# Side-chain replacements in a minibinder against a DUF3253 domain-containing protein

The target is a DUF3253 domain-containing protein from Pseudomonadota.

Target sequence: MSQESEGHAPETIEQAILDLLTRREPGRTVSPMDVARALGSDHPDDWGPLMQPVRRAAVKLMKEGRLVITRKGRPVDPDDFRGVYRLSLPSDASPDDQGAGNSASV

Starting binder sequence: SNYEIVPILLEFSREYLRKKGIKDFEVKAYVPNGKEMTLFAYKEVNGKVIAVAALDFNFREVTEEEDEREIRKLKEHAAEMLEIFIEKVRAN

Backbone model:
């Protein structure tokens, strides 16, 4: 398998992320696994390899200001984060709107 | 240094689930290159996946003195994902 995702162009993955974020209830987050499952077949062996391509697309979109990657409700450094993370729209994850860090969890 | 991380995380994850009493699970890794890994756990019953969780990992370059601390942090992140998986197994 090349460095490219399983037949998915980066723009396709970006659109899947944005579609899921737009279709969820306001204030709800999306996991990278939700995106990978939407792009792949139903079996983990098929969509699991999409997790890293999804991460790369999410980082690009965050740097463009189109989403925010969070861990335990707080925005990450898009160049240096590890562990379970969630995706949200910028309006839902604004630092000025933080309520004691009780936003989306792991 | 980091050449053993993949088998270390696989062994840790399987043992973590066994200690929690989870049976008939799979833990696998997808390793596209030396710096990236996706770890995933799932359970199938009668050909149907009833629970699944996954986590991607990006490995840091660390000094030899930092190796044990780095491995401990990676295990902590794996455990976060594994607890999500356990919750899903127990809900089904």
């Amino acid at each position: 398998m090349s460095q490219e995702s399983e037949g998915h162009a980066p723009e396709t993955i970006e659109q899947a992320i944005l579609d899921l974020l737009t279709r969820r209830e306001p204030g709800r987050t999306v996991s990278p696994m939700d995106v990978a499952r939407a792009l792949g077949s139903d079996h983990p062996d098929d969509w699991g390899p999409l997790m890293q391509p999804v991460r790369r697309a999410a980082v690009k979109l965050m740097k463009e200001g189109r989403l925010v990657i969070t861990r335990k409700g707080r925005p990450v450094d898009p160049d240096d984060f590890r562990g379970v993370y969630r995706l949200s729209l910028p309006s839902d994850a604004s630092p000025d709107d933080q309520g004691a860090g009780n936003s989306a969890s792991v | 240094s980091n050449y053993e991380i993949v088998p270390i995380l696989l062994e840790f994850s399987r043992e973590y689930l066994r200690k929690k009493g989870i049976k008939d699970f799979e833990v696998k890794a997808y390793v596209p290159n030396g710096k990236e890994m996706t770890l995933f756990a799932y359970k199938e019953v009668n050909g149907k996946v009833i629970a699944v969780a996954a986590l991607d990992f990006n490995f840091r370059e660390v000094t030899e003195e930092e190796d044990e601390r780095e491995i401990r942090k990676l295990k902590e992140h794996a455990a976060e994902m594994l607890e999500i998986f356990i919750e899903k197994v127990r809900a089904n």

Every structure and binding outcome described here is computed, and none has been measured.

## Trial 1: E44T

Consider E44T, on binder strand 2, where the glutamate only grazes target H43. Relative to the starting binder, predicted affinity is essentially unchanged. T44 makes no lasting contact with the target, and binder V49 loses its packing against target P44. The glutamate seems to contribute little, and the starting binder remains the working design.

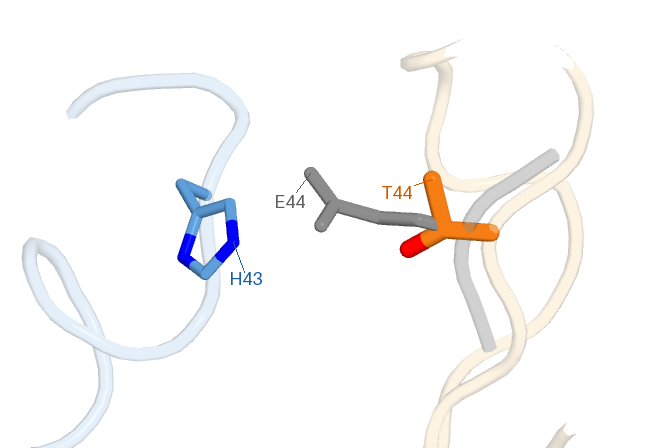
E44T near target H43, with the old side chain in gray, the new one in orange and the target in blue. Throughout, dashed lines are the polar contacts of just the one model drawn; the text counts only contacts that most of the models share.

## Trial 2: E80T

Binder E80, on helix 2, forms salt bridges with target R71 and K72. What E80T does is reduce predicted binding sharply. The variant cannot be placed on the target with confidence, so its contacts cannot be read. Threonine is short and uncharged, which suggests that pairing with this basic loop helps anchor the binder. E80 stays.

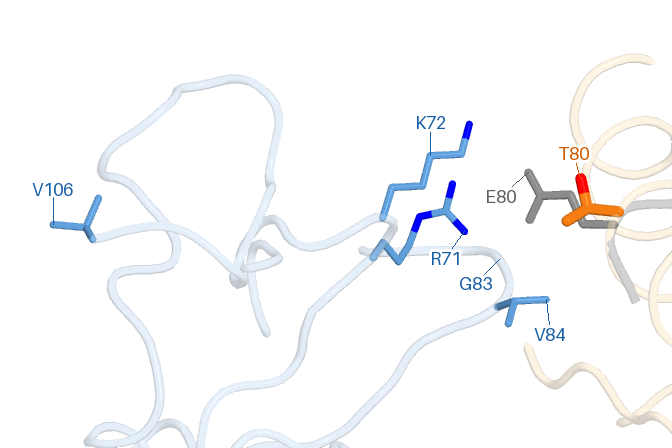
E80T with target R71, K72, G83 and V84.

## Trial 3: F57I

On binder strand 3, F57 makes a backbone hydrogen bond to target Q52. In models of the complex, the F57I variant binds more favorably than the working design. I57 makes the same bond, so the contacts do not explain the gain. One possibility is that isoleucine, being beta-branched, suits the strand better. F57I is carried forward.

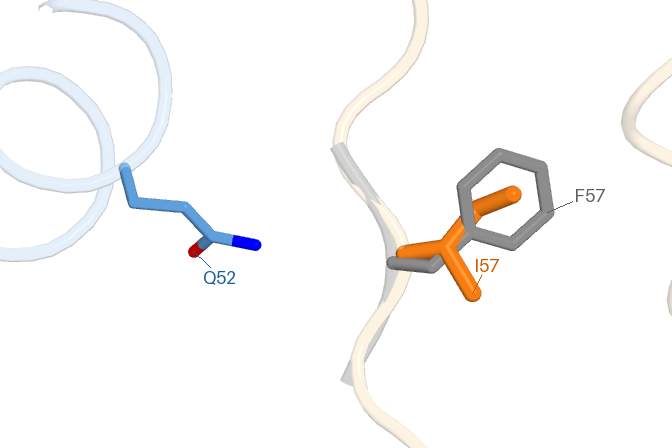
F57I beside target Q52.

## Trial 4: A54D

Binder A54, also on strand 3, rests against target W47 and M51. After A54D, the binder is predicted to bind more loosely. D54 touches M51 but no longer W47. Binder D56 loses its salt bridge to target R55 and picks up M51, while binder E80 gains contact with target V84. The likely cost is that of stripping water from a charge beside a hydrophobic patch. Alanine is retained.

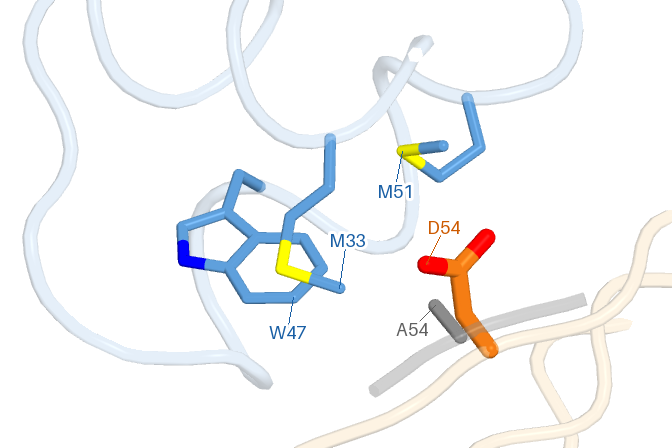
A54D with target M33, W47 and M51.

## Trial 5: F40Y

Consider F40Y, which adds a hydroxyl to a ring on binder strand 2 that lies against target P44. Relative to the working design, computed affinity is raised. Y40 keeps that contact and also reaches target D45, packing against it and forming a hydrogen bond. Engaging more of this target helix plausibly accounts for the gain. F40Y joins F57I in the working design.

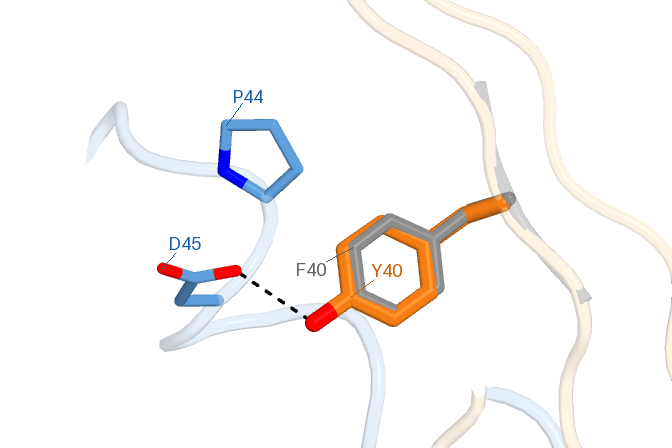
F40Y with target P44 and D45.

## Trial 6: I84E

On binder helix 2, I84 makes a hydrophobic contact with target V84. What I84E does, basically, is leave predicted binding as it was. E84 only brushes the valine, so this packing appears dispensable, and the new charge may be able to stay in water. The replacement is not kept.

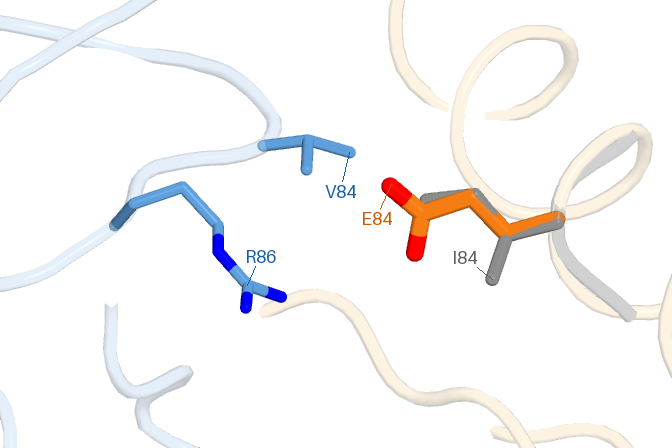
I84E with target V84 and R86.

## Trial 7: E36K

Binder E36, on strand 2, lies against target Q52 and forms a salt bridge with target R56. In the modelled complex, the E36K variant binds less favorably than the working design. K36 still touches Q52, but it places a positive charge near R56. Turning an attraction into a repulsion is the probable cause, and the glutamate stays.

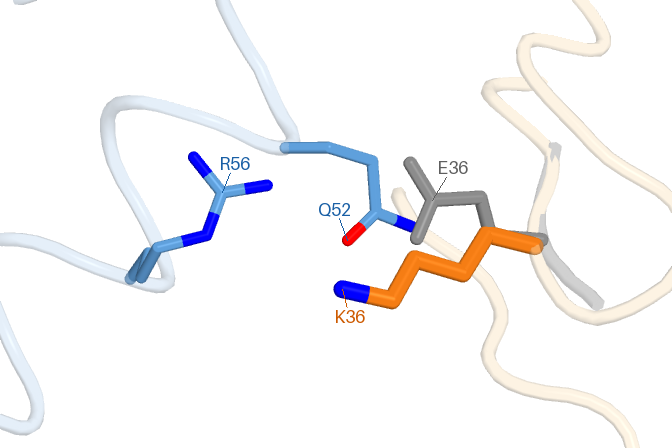
E36K with target Q52 and R56.

## Trial 8: Y42F

The ring of binder Y42, on strand 2, sits against target H43 and P44. After Y42F, the binder is expected to bind about as before. F42 touches the same residues, suggesting that the ring supplies the contact and the hydroxyl adds little. The working design keeps tyrosine.

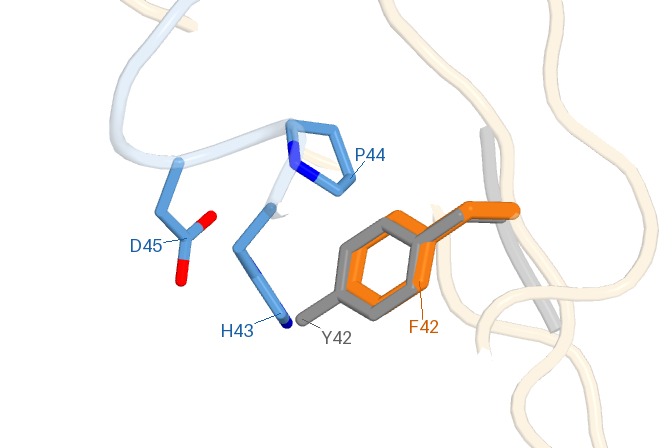
Y42F with target H43, P44 and D45.

## Trial 9: T38Q

Consider T38Q, on binder strand 2, where the threonine meets target M51. Predicted affinity is lowered relative to the working design. Q38 keeps M51 and also touches target Q52, so lost contacts do not explain the result. A long, flexible glutamine may cost more to hold in place than a compact threonine, which also favors strands. T38 is retained.

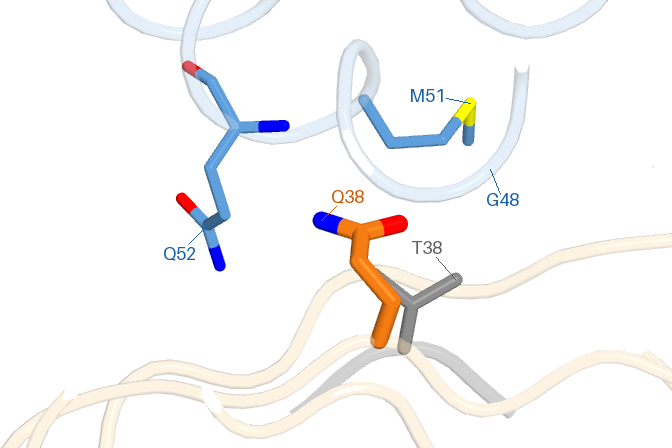
T38Q with target G48, M51 and Q52.

## Trial 10: V49S

Binder V49, on strand 3, leans on target P44. The effect of V49S is to reduce predicted binding. S49 has no persistent contact with the target, and nearby packing goes too: binder Y40 with target D45, binder Y42 with target H43, and binder V52 with target P44.

The valine's own contact with P44 disappears in trial 1 at no clear cost, so the wider loosening is the likelier cause here. Valine may help hold this part of the sheet in shape, and it stays.

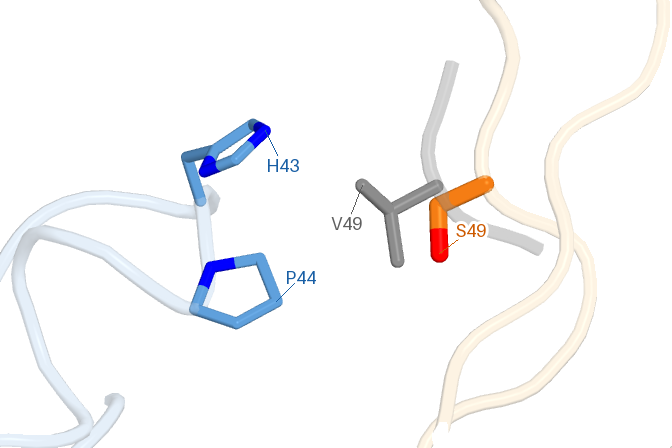
V49S with target H43 and P44.

## Trial 11: V52A

Further along binder strand 3, V52 touches target M33, P44 and W47. In models of the complex, the V52A variant binds more favorably than the working design. A52 touches only W47, while binder T38 gains a hydrogen bond to the backbone of target G48. The smaller side chain may let the sheet settle more comfortably against the target, even though it touches less itself. V52A is carried forward with F57I and F40Y.

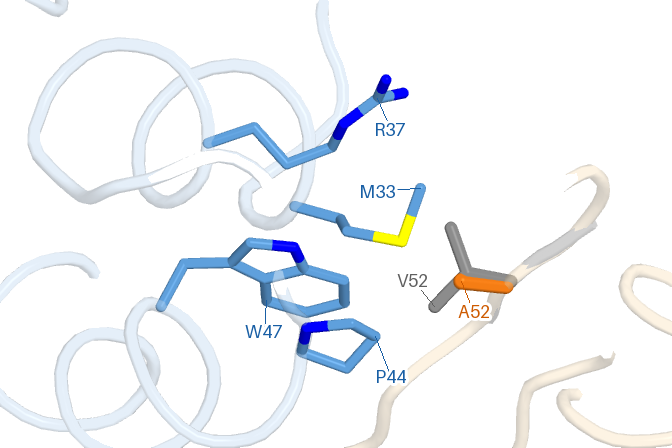
V52A with target M33, R37, P44 and W47.

## Trial 12: A54W

In the working design, binder A54 still rests on target W47 and M51. After A54W, the binder is predicted to bind much as before. The large ring keeps those contacts and extends to target P32, M33 and Y85. Binder K28, D56 and E80 also gain packing with target D45, M51 and V84, respectively.

Against this, binder T38 loses its hydrogen bond to target G48, binder L55 leaves target V84, and binder D56 loses its salt bridge to target R55. The gains and losses may cancel. A54D breaks that same salt bridge and fares worse, which suggests that this site tolerates bulk more readily than negative charge. Alanine is kept.

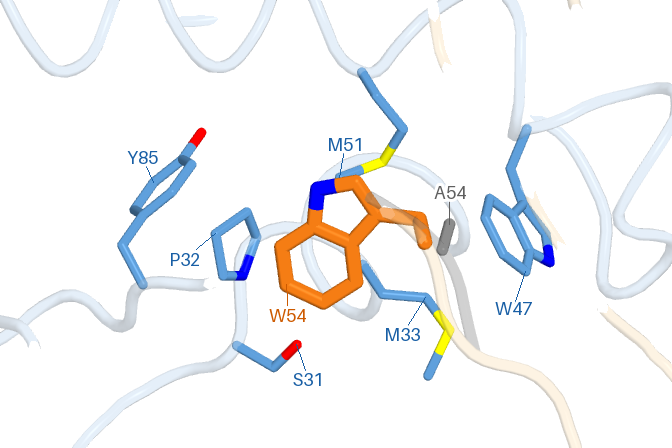
A54W among target P32, M33, W47, M51 and Y85.

## Trial 13: N58E

Consider N58E, on binder strand 3, where the asparagine forms a hydrogen bond with target Q52. Relative to the working design, computed affinity is neither clearly raised nor lowered. E58 gives up that bond, lies against target R55 and forms a salt bridge with it. This looks like an even exchange of polar interactions, and N58 stays.

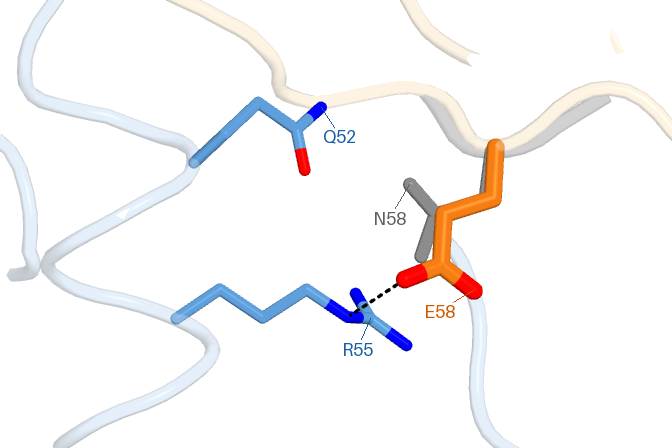
N58E with target Q52 and R55.

## Trial 14: Y40M

Binder Y40 contacts target P44 and D45, with a hydrogen bond to the latter. What Y40M does is leave predicted binding about where it was. M40 packs against target P44 and W47, and the bond from binder T38 to target G48 is lost.

The hydrogen bond to D45 therefore appears replaceable. Tyrosine and methionine each find a partner beyond P44, which phenylalanine does not, and either partner may serve. The working design keeps Y40.

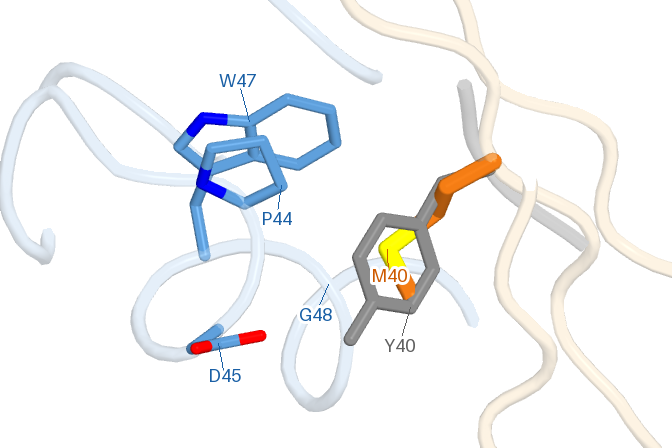
Y40M with target P44, D45, W47 and G48.

## Trial 15: Y42F alongside V52A

Y42F is now made in a working design that includes V52A, with binder Y42 still against target H43 and P44. In the modelled complex, this variant binds about as favorably as the working design. F42 preserves the ring contacts, though binder T38 loses its hydrogen bond to target G48. As in trial 8, the hydroxyl seems unnecessary, and the replacement is not adopted.

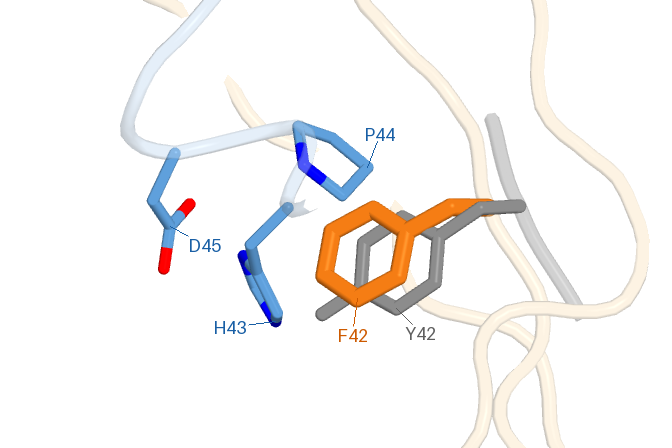
Y42F beside target H43, P44 and D45.

## Trial 16: Y30N

On binder strand 1, Y30 lies against target P49. After Y30N, the binder is expected to bind roughly as before. N30 still reaches the proline, so an aromatic ring does not seem to be required. The bond from binder T38 to target G48 again disappears without a clear penalty, making it unlikely to be the whole explanation for the gain from V52A. Y30 is retained.

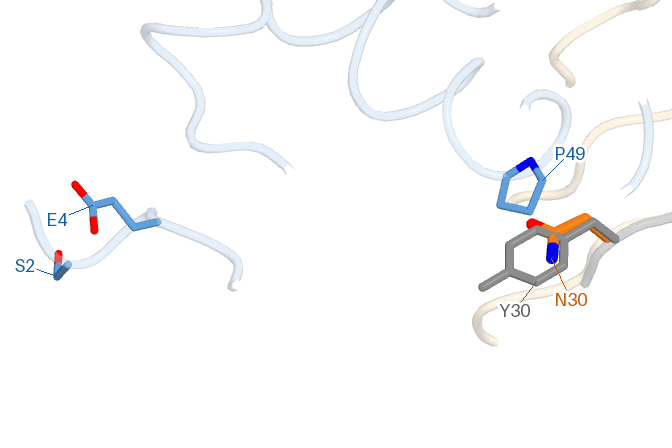
Y30N with target S2, E4 and P49.

## The design with F40Y, V52A and F57I

The best design of the series carries F40Y, V52A and F57I. It is predicted to bind far more favorably than the starting binder, and its interface is modelled with confidence.

Final binder sequence: SNYEIVPILLEFSREYLRKKGIKDFEVKAYVPNGKEMTLYAYKEVNGKVIAAAALDINFREVTEEEDEREIRKLKEHAAEMLEIFIEKVRAN

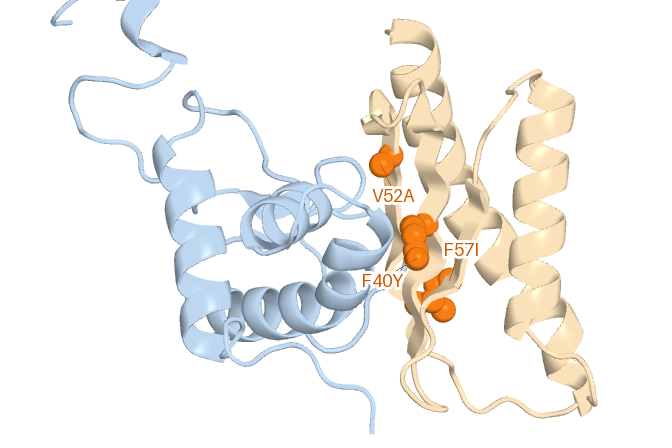
The final complex, with the target in pale blue, the binder in pale orange, and the side chains changed by F40Y, V52A and F57I as orange spheres.

## What this target wants from a binder

The predictions favor acidic side chains opposite the target's basic residues. Binder E80, paired with target R71 and K72, appears most important among the positions tested, and binder E36 suits target R56. Avoid a short, neutral side chain at 80 and a positive charge at 36.

Across the target's helical surface from P44 to M51, the predictions favor a closely fitting, largely nonpolar sheet. On the binder, that means valine over serine at 49, alanine over valine at 52, and threonine over glutamine at 38. Position 54 accepts alanine or tryptophan, while aspartate is disfavored. Position 40 does best with a side chain that reaches beyond target P44, as tyrosine and methionine do. At 57, where the contact is a backbone hydrogen bond, isoleucine is preferred to phenylalanine.

Binder positions 30, 42, 44, 58 and 84 tolerate the replacements tried. Added contacts alone do not reliably improve predicted binding, so the models favor matching charges and side-chain size over simply touching more of the target.